# A Nanobody Against a PCRF Domain: A Worked Example

An arginine stands out on this target: it carries its positive charge on a helix whose neighbouring faces are largely greasy. A binder must accommodate that charge, cover the hydrophobic surface around it and deal with the acidic residues at the edges.

The target is a PCRF domain-containing protein from Chloroflexota, possibly only one domain of it. The binder is a nanobody, which reaches the target mainly through its three CDR loops. Every structure and every binding outcome below is computed; none has been measured.

Target sequence: MSSDDMLDQVQHYRSIVATYEQLRQEINKLLMKYGGGTENMPAEDLQRYRKLAHERDEIASEMRWLEQQLLDDDNEV

Starting binder sequence: EVQLVESGGGVVQPGGSLRLSCAASGSILSRFLMAWYRQAPGKQRELVALINNKGRSDSADSVKGRFTISRVNAKDTVYLQMNSLRPEDTALYYCYMFEFGSLTFSDYWGQGTLVTVSS

Folding the sequences together gives this model.
Amino acid sequence: MSSDDMLDQVQHYRSIVATYEQLRQEINKLLMKYGGGTENMPAEDLQRYRKLAHERDEIASEMRWLEQQLLDDDNEV
Amino acid sequence: EVQLVESGGGVVQPGGSLRLSCAASGSILSRFLMAWYRQAPGKQRELVALINNKGRSDSADSVKGRFTISRVNAKDTVYLQMNSLRPEDTALYYCYMFEFGSLTFSDYWGQGTLVTVSS
């Protein structure tokens, strides 16, 4: 039931899309608090923003990998 | 925008066969999967089979060897061939499409077609 099981990959993809959207909403809330950007963020909120953006990017990378597996796109790694 | 129209449900005896059809219409992107889900009364909806836009397919272990998903490239239609049907296959069967966008997907569900397996 590893990464080669299409059904498990779809179920996993659906679950991490929800996590990705939650992170996007948290990031957007933080950005809107300071006028839509990071230039006015205090250091503590900037550090939180960077952590959230990193987590979002990691989930995005996993989503791209799952899409490549599910759609039989060319793999480079 | 995609619409999914299912057909082929009905009542059959155990050991019988049915073929479900799902016709997709509308503006379909090139990055998609088609799937069949089913939901029996009192149970969670479960993924039964899926097929990608290049024709590679898979089925749940509970139906492997008995159910086959397939597609006809020229018609935007997928089929679920159900053989050796059992009473536990009784469920509402839904056609579903996953259209992948940029780090997201769109959900499209059919209305469902009822399959009843009873003597």
């Amino acid at each position: 039931m590893s990464s080669d099981d299409m059904l498990d990959q779809v179920q996993h993809y659906r679950s991490i899309v929800a996590t990705y959207e939650q992170l996007r909403q948290e990031i957007n809330k933080l950005l809107m608090k300071y006028g839509g950007g990071t230039e006015n963020m205090p250091a503590e909120d900037l550090q939180r923003y960077r952590k959230l953006a990193h987590e979002r990017d990691e989930i995005a990378s996993e989503m791209r990998w799952l899409e490549q597996q599910l759609l039989d796109d060319d793999n480079e790694v | 925008e995609v619409q999914l129209v299912e057909s082929g449900g009905g009542v059959v005896q155990p050991g019988g066969s049915l073929r479900l059809s799902c016709a997709a219409s509308g503006s379909i992107l090139s990055r998609f999967l088609m799937a069949w889900y089913r939901q029996a009364p009192g149970k969670q909806r479960e993924l039964v089979a899926l097929i990608n836009n290049k024709g590679r397919s898979d089925s749940a272990d509970s139906v492997k060897g008995r159910f086959t998903i397939s597609r006809v490239n020229a018609k935007d239609t997928v089929y679920l061939q159900m053989n050796s049907l059992r009473p536990e296959d009784t469920a509402l069967y839904y056609c579903y499409m996953f259209e992948f966008g940029s780090l997201t997907f769109s959900d499209y569900w059919g209305q469902g077609t009822l399959v009843t397996v009873s003597s």

The arginine is R14 of the target, with V10, Y13 and V17 on the same helix. M6, L7, L70 and L71 add greasy surface, while D5, E67, D72 and D73 supply negative charge. Binder residues are numbered sequentially along the chain, not by an antibody scheme. Each trial modifies the current lead, which at first is the starting design.

## Trial 1: Y96W

Y96 sits in the binder's CDR3 and hydrogen-bonds to the target's R14. The change replaces one aromatic residue with a larger one.

In our computational screen, Y96W is predicted to strengthen binding, and it becomes the current lead. W96 gives up the hydrogen bond but lies against both V10 and R14. The likely reason is that its broader aromatic surface covers more of this mixed patch.

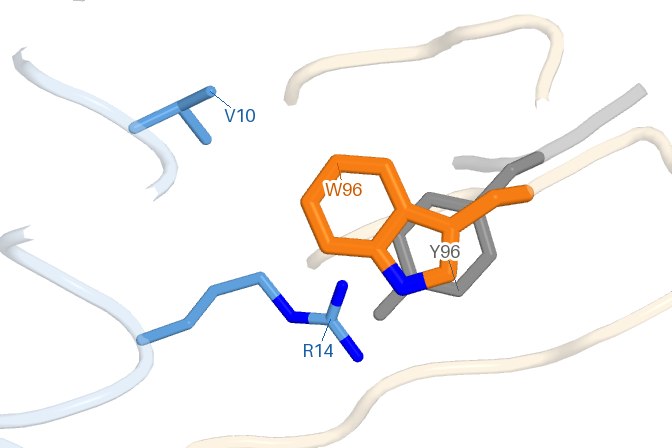
Close-up of Y96W beside the target's V10 and R14, with the old side chain in gray, the new one in orange and the target's residues in blue. These views use one predicted model apiece and draw its polar contacts as dashes; only those that persist from model to model count as bonds in the text.

## Trial 2: F105Y

F105, also in CDR3, packs against the target's Y13, V17 and M63. The change adds a hydroxyl group to the ring.

Predicted binding strength for the F105Y variant seems about level with that of the current lead, which stays in place. Y105 keeps all three contacts, presumably because the aromatic ring is retained.

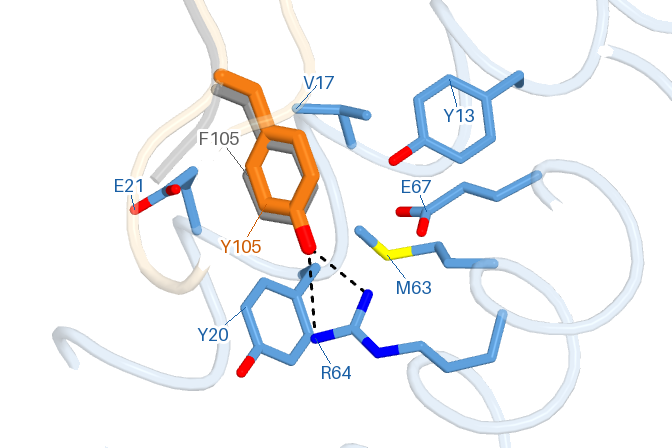
Close-up of F105Y among the target's Y13, V17, M63 and E67.

## Trial 3: R31S, K54R and L103I

R31 in CDR1 forms salt bridges with the target's E67 and D73 and packs on L71. K54 in CDR2 hydrogen-bonds to the backbone of D72, and L103 in CDR3 lightly touches Y20 and R64. All three change together.

The modelled grip of this variant on the target loosens, so the lead is kept. S31 only grazes L71, R54 keeps the hydrogen bond and also packs on D72, and I103 has no lasting contact. The loss of R31's charge opposite two acidic residues probably contributes, but the trial cannot separate the three changes.

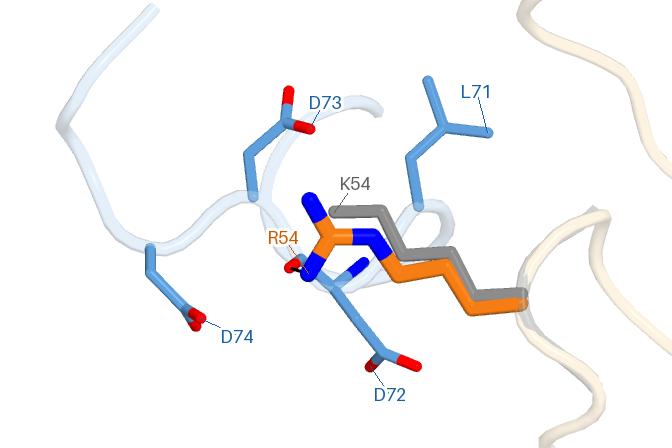
Close-up of K54R near the target's L71, D72 and D73.

## Trial 4: F32T, R56Q and F100L

F32 in CDR1 lightly touches the target's L71. R56 in CDR2 makes a salt bridge with D72, hydrogen-bonds to the backbone of Q69 and packs on M6 and D72. F100 in CDR3 packs on Y13, E67 and L71.

Checked in silico, the combination looks like a large binder downgrade, and it is not carried forward. The model offers no trustworthy placement, so new contacts cannot be described. Replacing R56 with neutral glutamine removes a charge that suits D72, a plausible part of the loss.

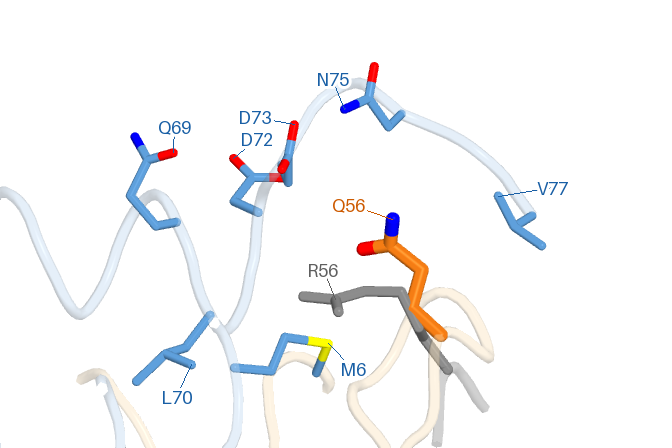
Close-up of R56Q near the target's M6, Q69 and D72.

## Trial 5: W96Y, F98I and T104G

In the current lead, W96 packs on the target's V10 and R14, and F98 packs on Y13. T104 has no steady contact. All three lie in CDR3.

On the matter of these changes together, predicted binding is more or less unaffected, and the lead stands. Y96 regains a hydrogen bond to R14 but loses V10, I98 still packs on Y13, and G104 makes only light contacts. Gains and losses may offset one another.

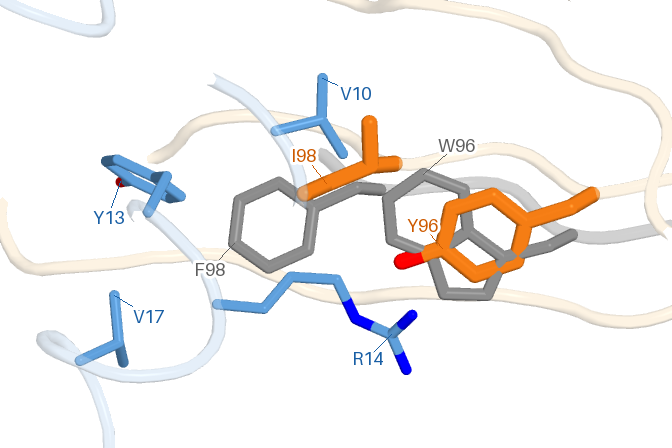
Close-up of W96Y and F98I beside the target's V10, Y13, R14 and V17.

## Trial 6: F98L

F98 of CDR3 rests against the target's Y13. Here it alone changes, from an aromatic to an aliphatic side chain.

With F98L, the binder is predicted to hold the target about as tightly, and the lead is unchanged. L98 still packs on Y13, although L33 in CDR1 loses V10 and L71. A greasy side chain seems to be enough here, without a ring.

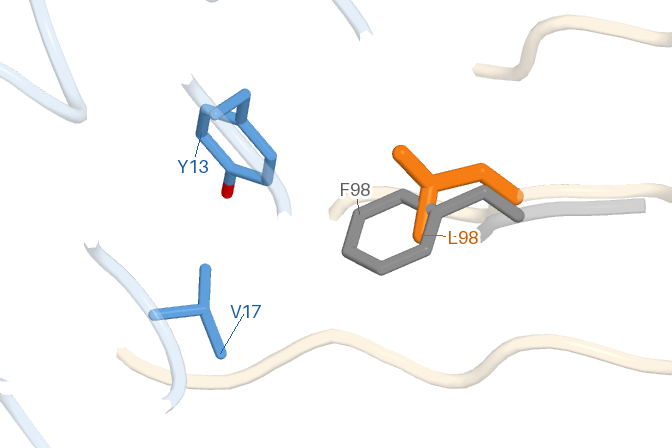
Close-up of F98L beside the target's Y13 and V17.

## Trial 7: L50E, D58I and F100S

L50 in CDR2 packs on the target's M6, L7 and V10. Its neighbour D58 packs on M6 and L7 but lies close to D5, which has the same charge. F100 in CDR3 covers Y13, E67 and L71.

In our computational screen, this combination is predicted to weaken binding greatly, and the lead stays. The binder's placement is too uncertain for new contacts to be read. A charged glutamate is probably a poor match for the greasy patch under L50, though the other changes may share the blame.

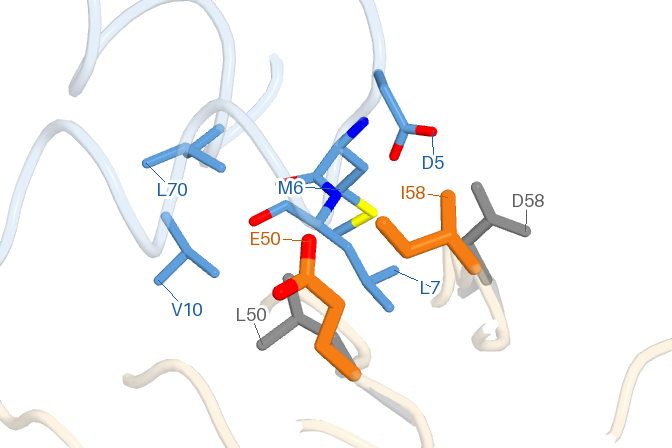
Close-up of L50E and D58I, laid onto the earlier design's pose, near the target's D5, M6, L7 and V10.

## Trial 8: K54G, T104G and F105Y

K54 of CDR2 hydrogen-bonds to the backbone of the target's D72. In CDR3, T104 has no steady contact, while F105 packs on Y13, V17 and M63.

Predicted binding strength for this variant seems lower than for the current lead, which remains. G54 and G104 make no steady contact, and Y105 keeps only Y13. Since F105Y alone was level, suspicion falls on the glycines or on the combination; glycine at 54 has no side chain with which to hold D72.

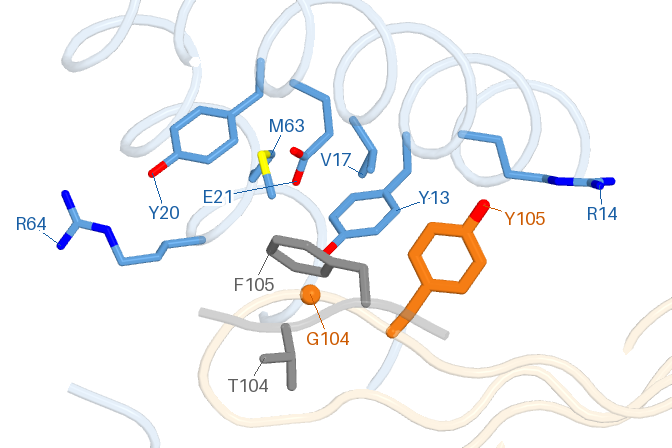
Close-up of T104G and F105Y near the target's Y13, V17 and M63.

## Trial 9: K54R, R56G and F105L

K54 again holds the backbone of the target's D72. R56 pairs with D72, bonds to the backbone of Q69 and packs on M6, while F105 covers Y13, V17 and M63.

The predicted grip of this variant on the target loosens severely, and the lead is kept. R54 retains its hydrogen bond and adds a salt bridge with E76. L105 trades Y13 for Y20, and G56 has only faint contact with M6 and D72. Losing R56's charge beside D72 is a likely contributor, not a proven sole cause.

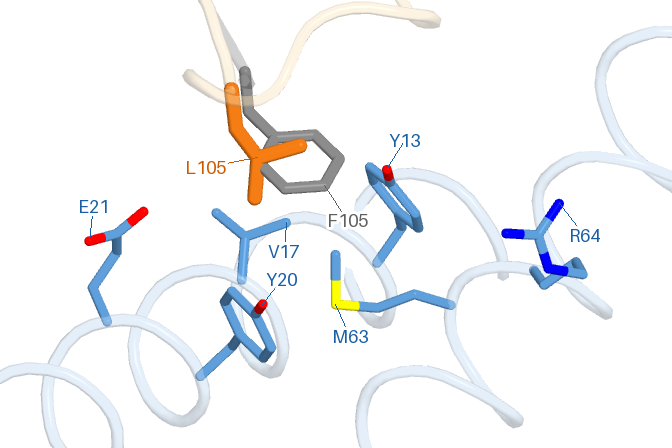
Close-up of F105L near the target's Y13, V17, Y20 and M63.

## Trial 10: F98L, G101I and F105Y

All three residues are in CDR3. F98 packs on the target's Y13, G101 makes no steady contact, and F105 packs on Y13, V17 and M63.

Checked in silico, the trio looks like a binder upgrade and becomes the current lead. L98 now packs on R14, and I101 just reaches E67. Y105 packs on Y13, R14 and V17 and hydrogen-bonds to R14. That new polar contact may help, but F98L and F105Y were each level alone, so the gain may lie in I101 or in the combination.

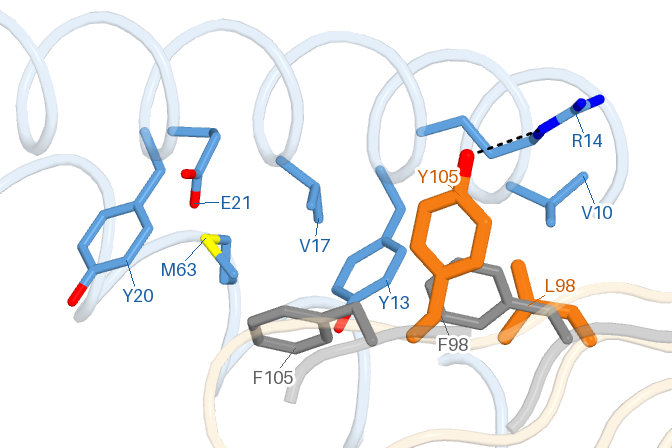
Close-up of F98L and F105Y around the target's Y13, R14 and V17.

## Trial 11: R31K, S57W and D58Y

R31 forms salt bridges with the target's E67 and D73 and packs on E67 and L71. In CDR2, S57 faintly touches M6, while D58 packs on M6 and L7 near the like-charged D5.

On the matter of these changes, predicted binding suffers, and the lead stays. K31 keeps E67 but not D73, W57 finds no steady contact, and Y58 packs on S3, M6 and L7. Elsewhere, N52 loses its hydrogen bond to D72. Fewer polar links to the acidic edge may explain the drop, even with D58's like charge gone.

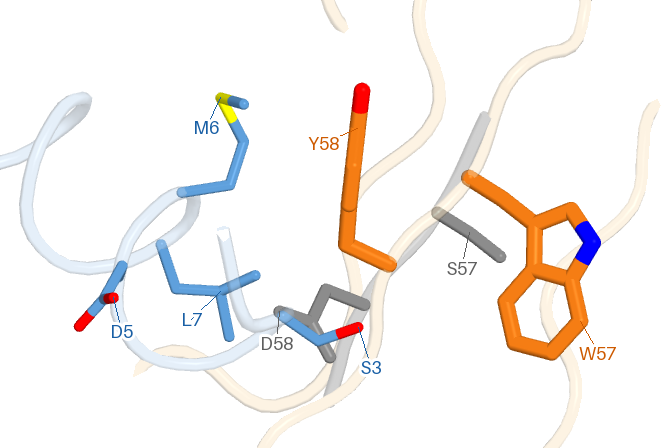
Close-up of S57W and D58Y near the target's S3, D5, M6 and L7.

## Trial 12: R31V, F32M and Y105F

R31 pairs with the target's E67 and D73, and F32 beside it lightly touches L71. Y105 packs on Y13, R14 and V17 and hydrogen-bonds to R14.

With these changes, the binder is predicted to hold the target far less tightly, and the lead is retained. V31 makes no steady contact, M32 packs on L71, and F105 keeps only V17. An uncharged valine cannot pair with E67 or D73, which probably matters, although the lost tyrosine contacts may also count.

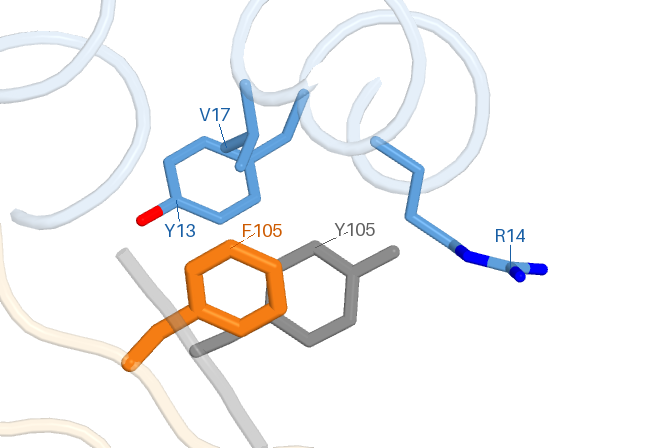
Close-up of Y105F beside the target's Y13, R14 and V17.

## Trial 13: L50K, S59G and L103P

L50 packs on the target's M6, L7 and V10, and S59, also in CDR2, barely meets L7. L103 in CDR3 packs on Y20, A60, M63 and R64.

In our computational screen, this set is predicted to weaken binding greatly, so the lead stands. No reliable placement emerges from which to read contacts. Lysine's charge is probably unwelcome in the greasy patch that L50 fills, but the changes are not separated.

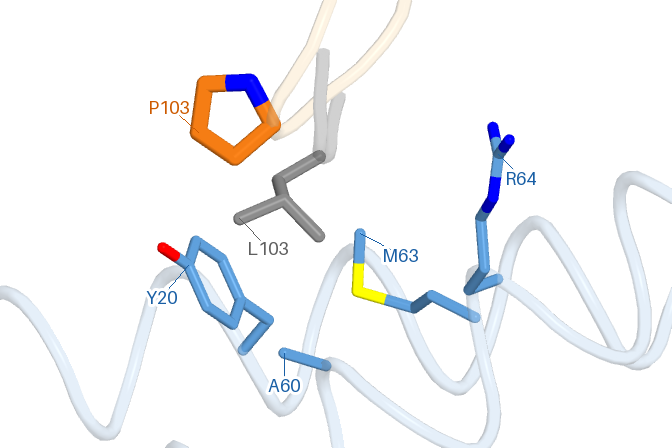
Close-up of L103P near the target's Y20, A60, M63 and R64.

## Trial 14: W96Q, L103V and T104S

These CDR3 residues differ in their roles. W96 packs on the target's V10 and R14, L103 packs on Y20, A60, M63 and R64, and T104 makes light contacts with Y13, V17 and M63.

Predicted binding strength for this variant seems far lower than for the current lead, which is kept. Q96 merely brushes R14, V103 keeps Y20 and A60, and the backbone of S104 hydrogen-bonds to Y13. The loss of aromatic surface at 96 is a reasonable suspect.

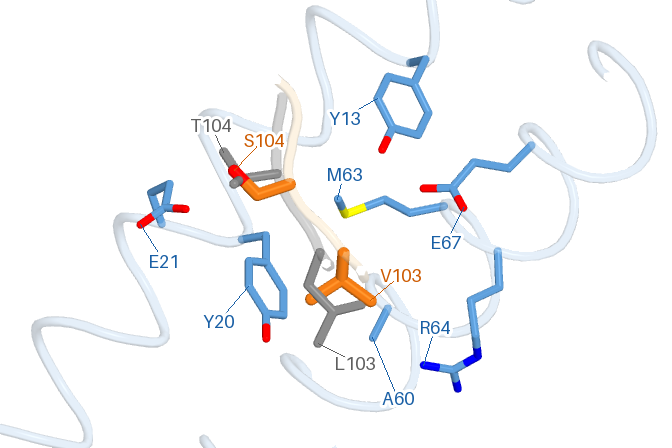
Close-up of L103V and T104S near the target's Y13, Y20, A60 and M63.

## Trial 15: F32Y, W96Y and I101L

F32 and I101 have only light contacts, with the target's L71 and E67 respectively. W96 packs on V10 and R14.

The modelled grip of this variant neither tightens nor loosens appreciably, and the lead is unchanged. Y32 and L101 behave like their predecessors. Y96 bonds to R14 and packs on it, while Y105 loses its own bond to R14. One polar contact may simply replace another.

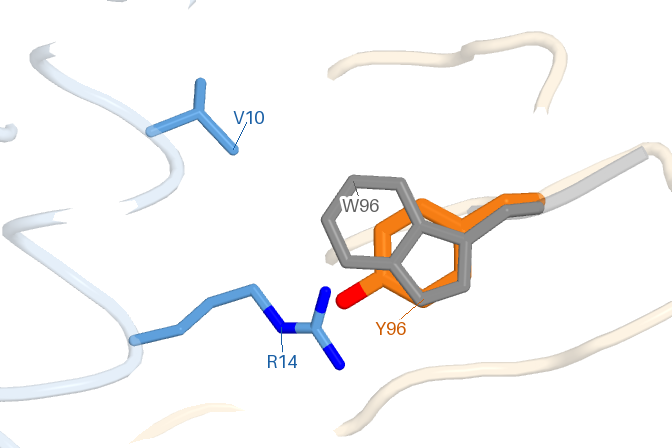
Close-up of W96Y beside the target's V10 and R14.

## Trial 16: F32N, S102P and T104G

F32 lightly touches the target's L71. In CDR3, S102 has no steady contact, and T104 lightly meets Y13, V17 and M63.

Checked in silico, the combination looks like a binder upgrade and becomes the current lead. N32 still grazes L71, and P102 remains without steady contact. The backbone of G104 hydrogen-bonds to Y13, and K54 adds a bond to the backbone of L71, while L103 loses A60 and M63. The added hydrogen bonds may outweigh that loss, but no single change can claim the gain.

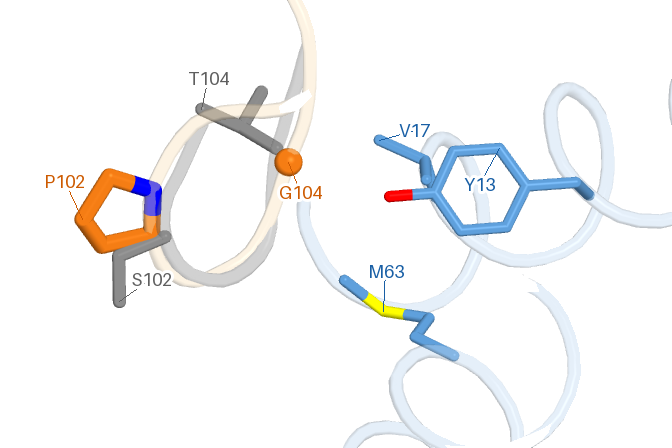
Close-up of S102P and T104G near the target's Y13, V17 and M63.

## Trial 17: L103V

In the current lead, L103 of CDR3 packs on the target's Y20. The change shortens this aliphatic side chain.

On the matter of L103V, predicted binding is about the same, and the lead stays. V103 still packs on Y20, so the smaller greasy side chain seems sufficient.

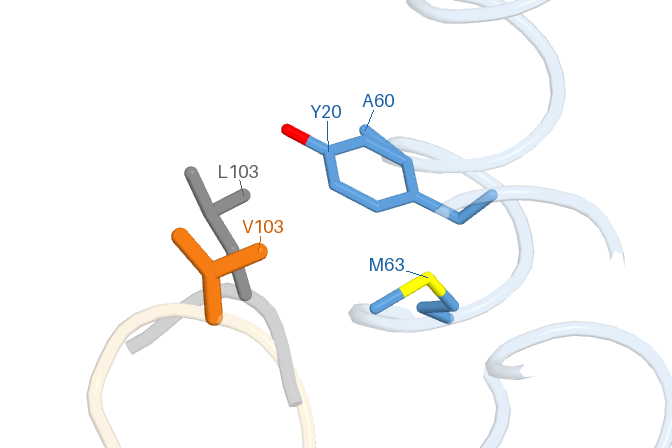
Close-up of L103V near the target's Y20, A60 and M63.

## The Best Design Overall

The best design is the lead from Trial 16. It combines F32N, Y96W, F98L, G101I, S102P, T104G and F105Y, and its predicted binding is far better than that of the starting design.

Best binder sequence: EVQLVESGGGVVQPGGSLRLSCAASGSILSRNLMAWYRQAPGKQRELVALINNKGRSDSADSVKGRFTISRVNAKDTVYLQMNSLRPEDTALYYCWMLEFIPLGYSDYWGQGTLVTVSS

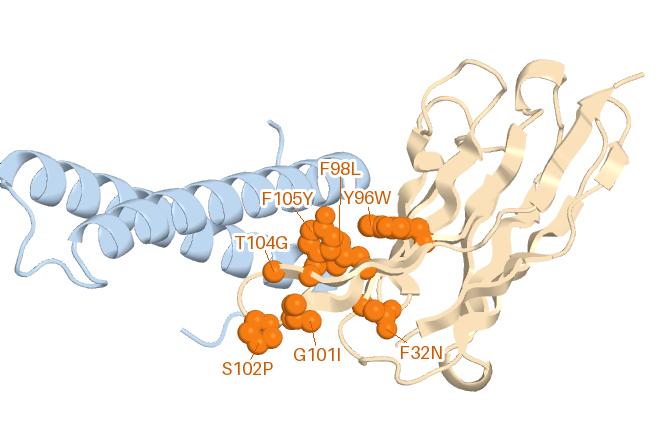
The whole complex, with the target in pale blue, the binder in pale orange and the side chains that differ from the start as orange spheres.

## What This Target Wants from a Binder

The predictions favor positive charge at the acidic edge. R31 faces E67 and D73, and R56 faces D72; every set that replaced either one scored worse, though never in isolation. K54 also looks worth keeping: both arginine and glycine there appeared only in losing sets.

Over M6, L7 and V10, the predictions favor a greasy residue at 50. Sets with glutamate or lysine there fared far worse, again alongside other changes. D58 sits awkwardly near D5, yet neither set that replaced it helped.

Around R14, an aromatic residue suits 96. Tryptophan beat tyrosine alone, but tyrosine held level in two sets, so the preference may be modest; glutamine appeared only in a far weaker set. Position 105 accepts phenylalanine or tyrosine, and tyrosine can also bond to R14. Position 98 tolerates phenylalanine or leucine, and probably isoleucine.

F100 is best left aromatic, since the sets with leucine or serine there did far worse. Position 103 accepts leucine or valine against Y20, while proline is a risk. Glycine at 104 can work, but its results depend on its companions. Above all, avoid removing charge from the acidic edge or placing it in the greasy patch.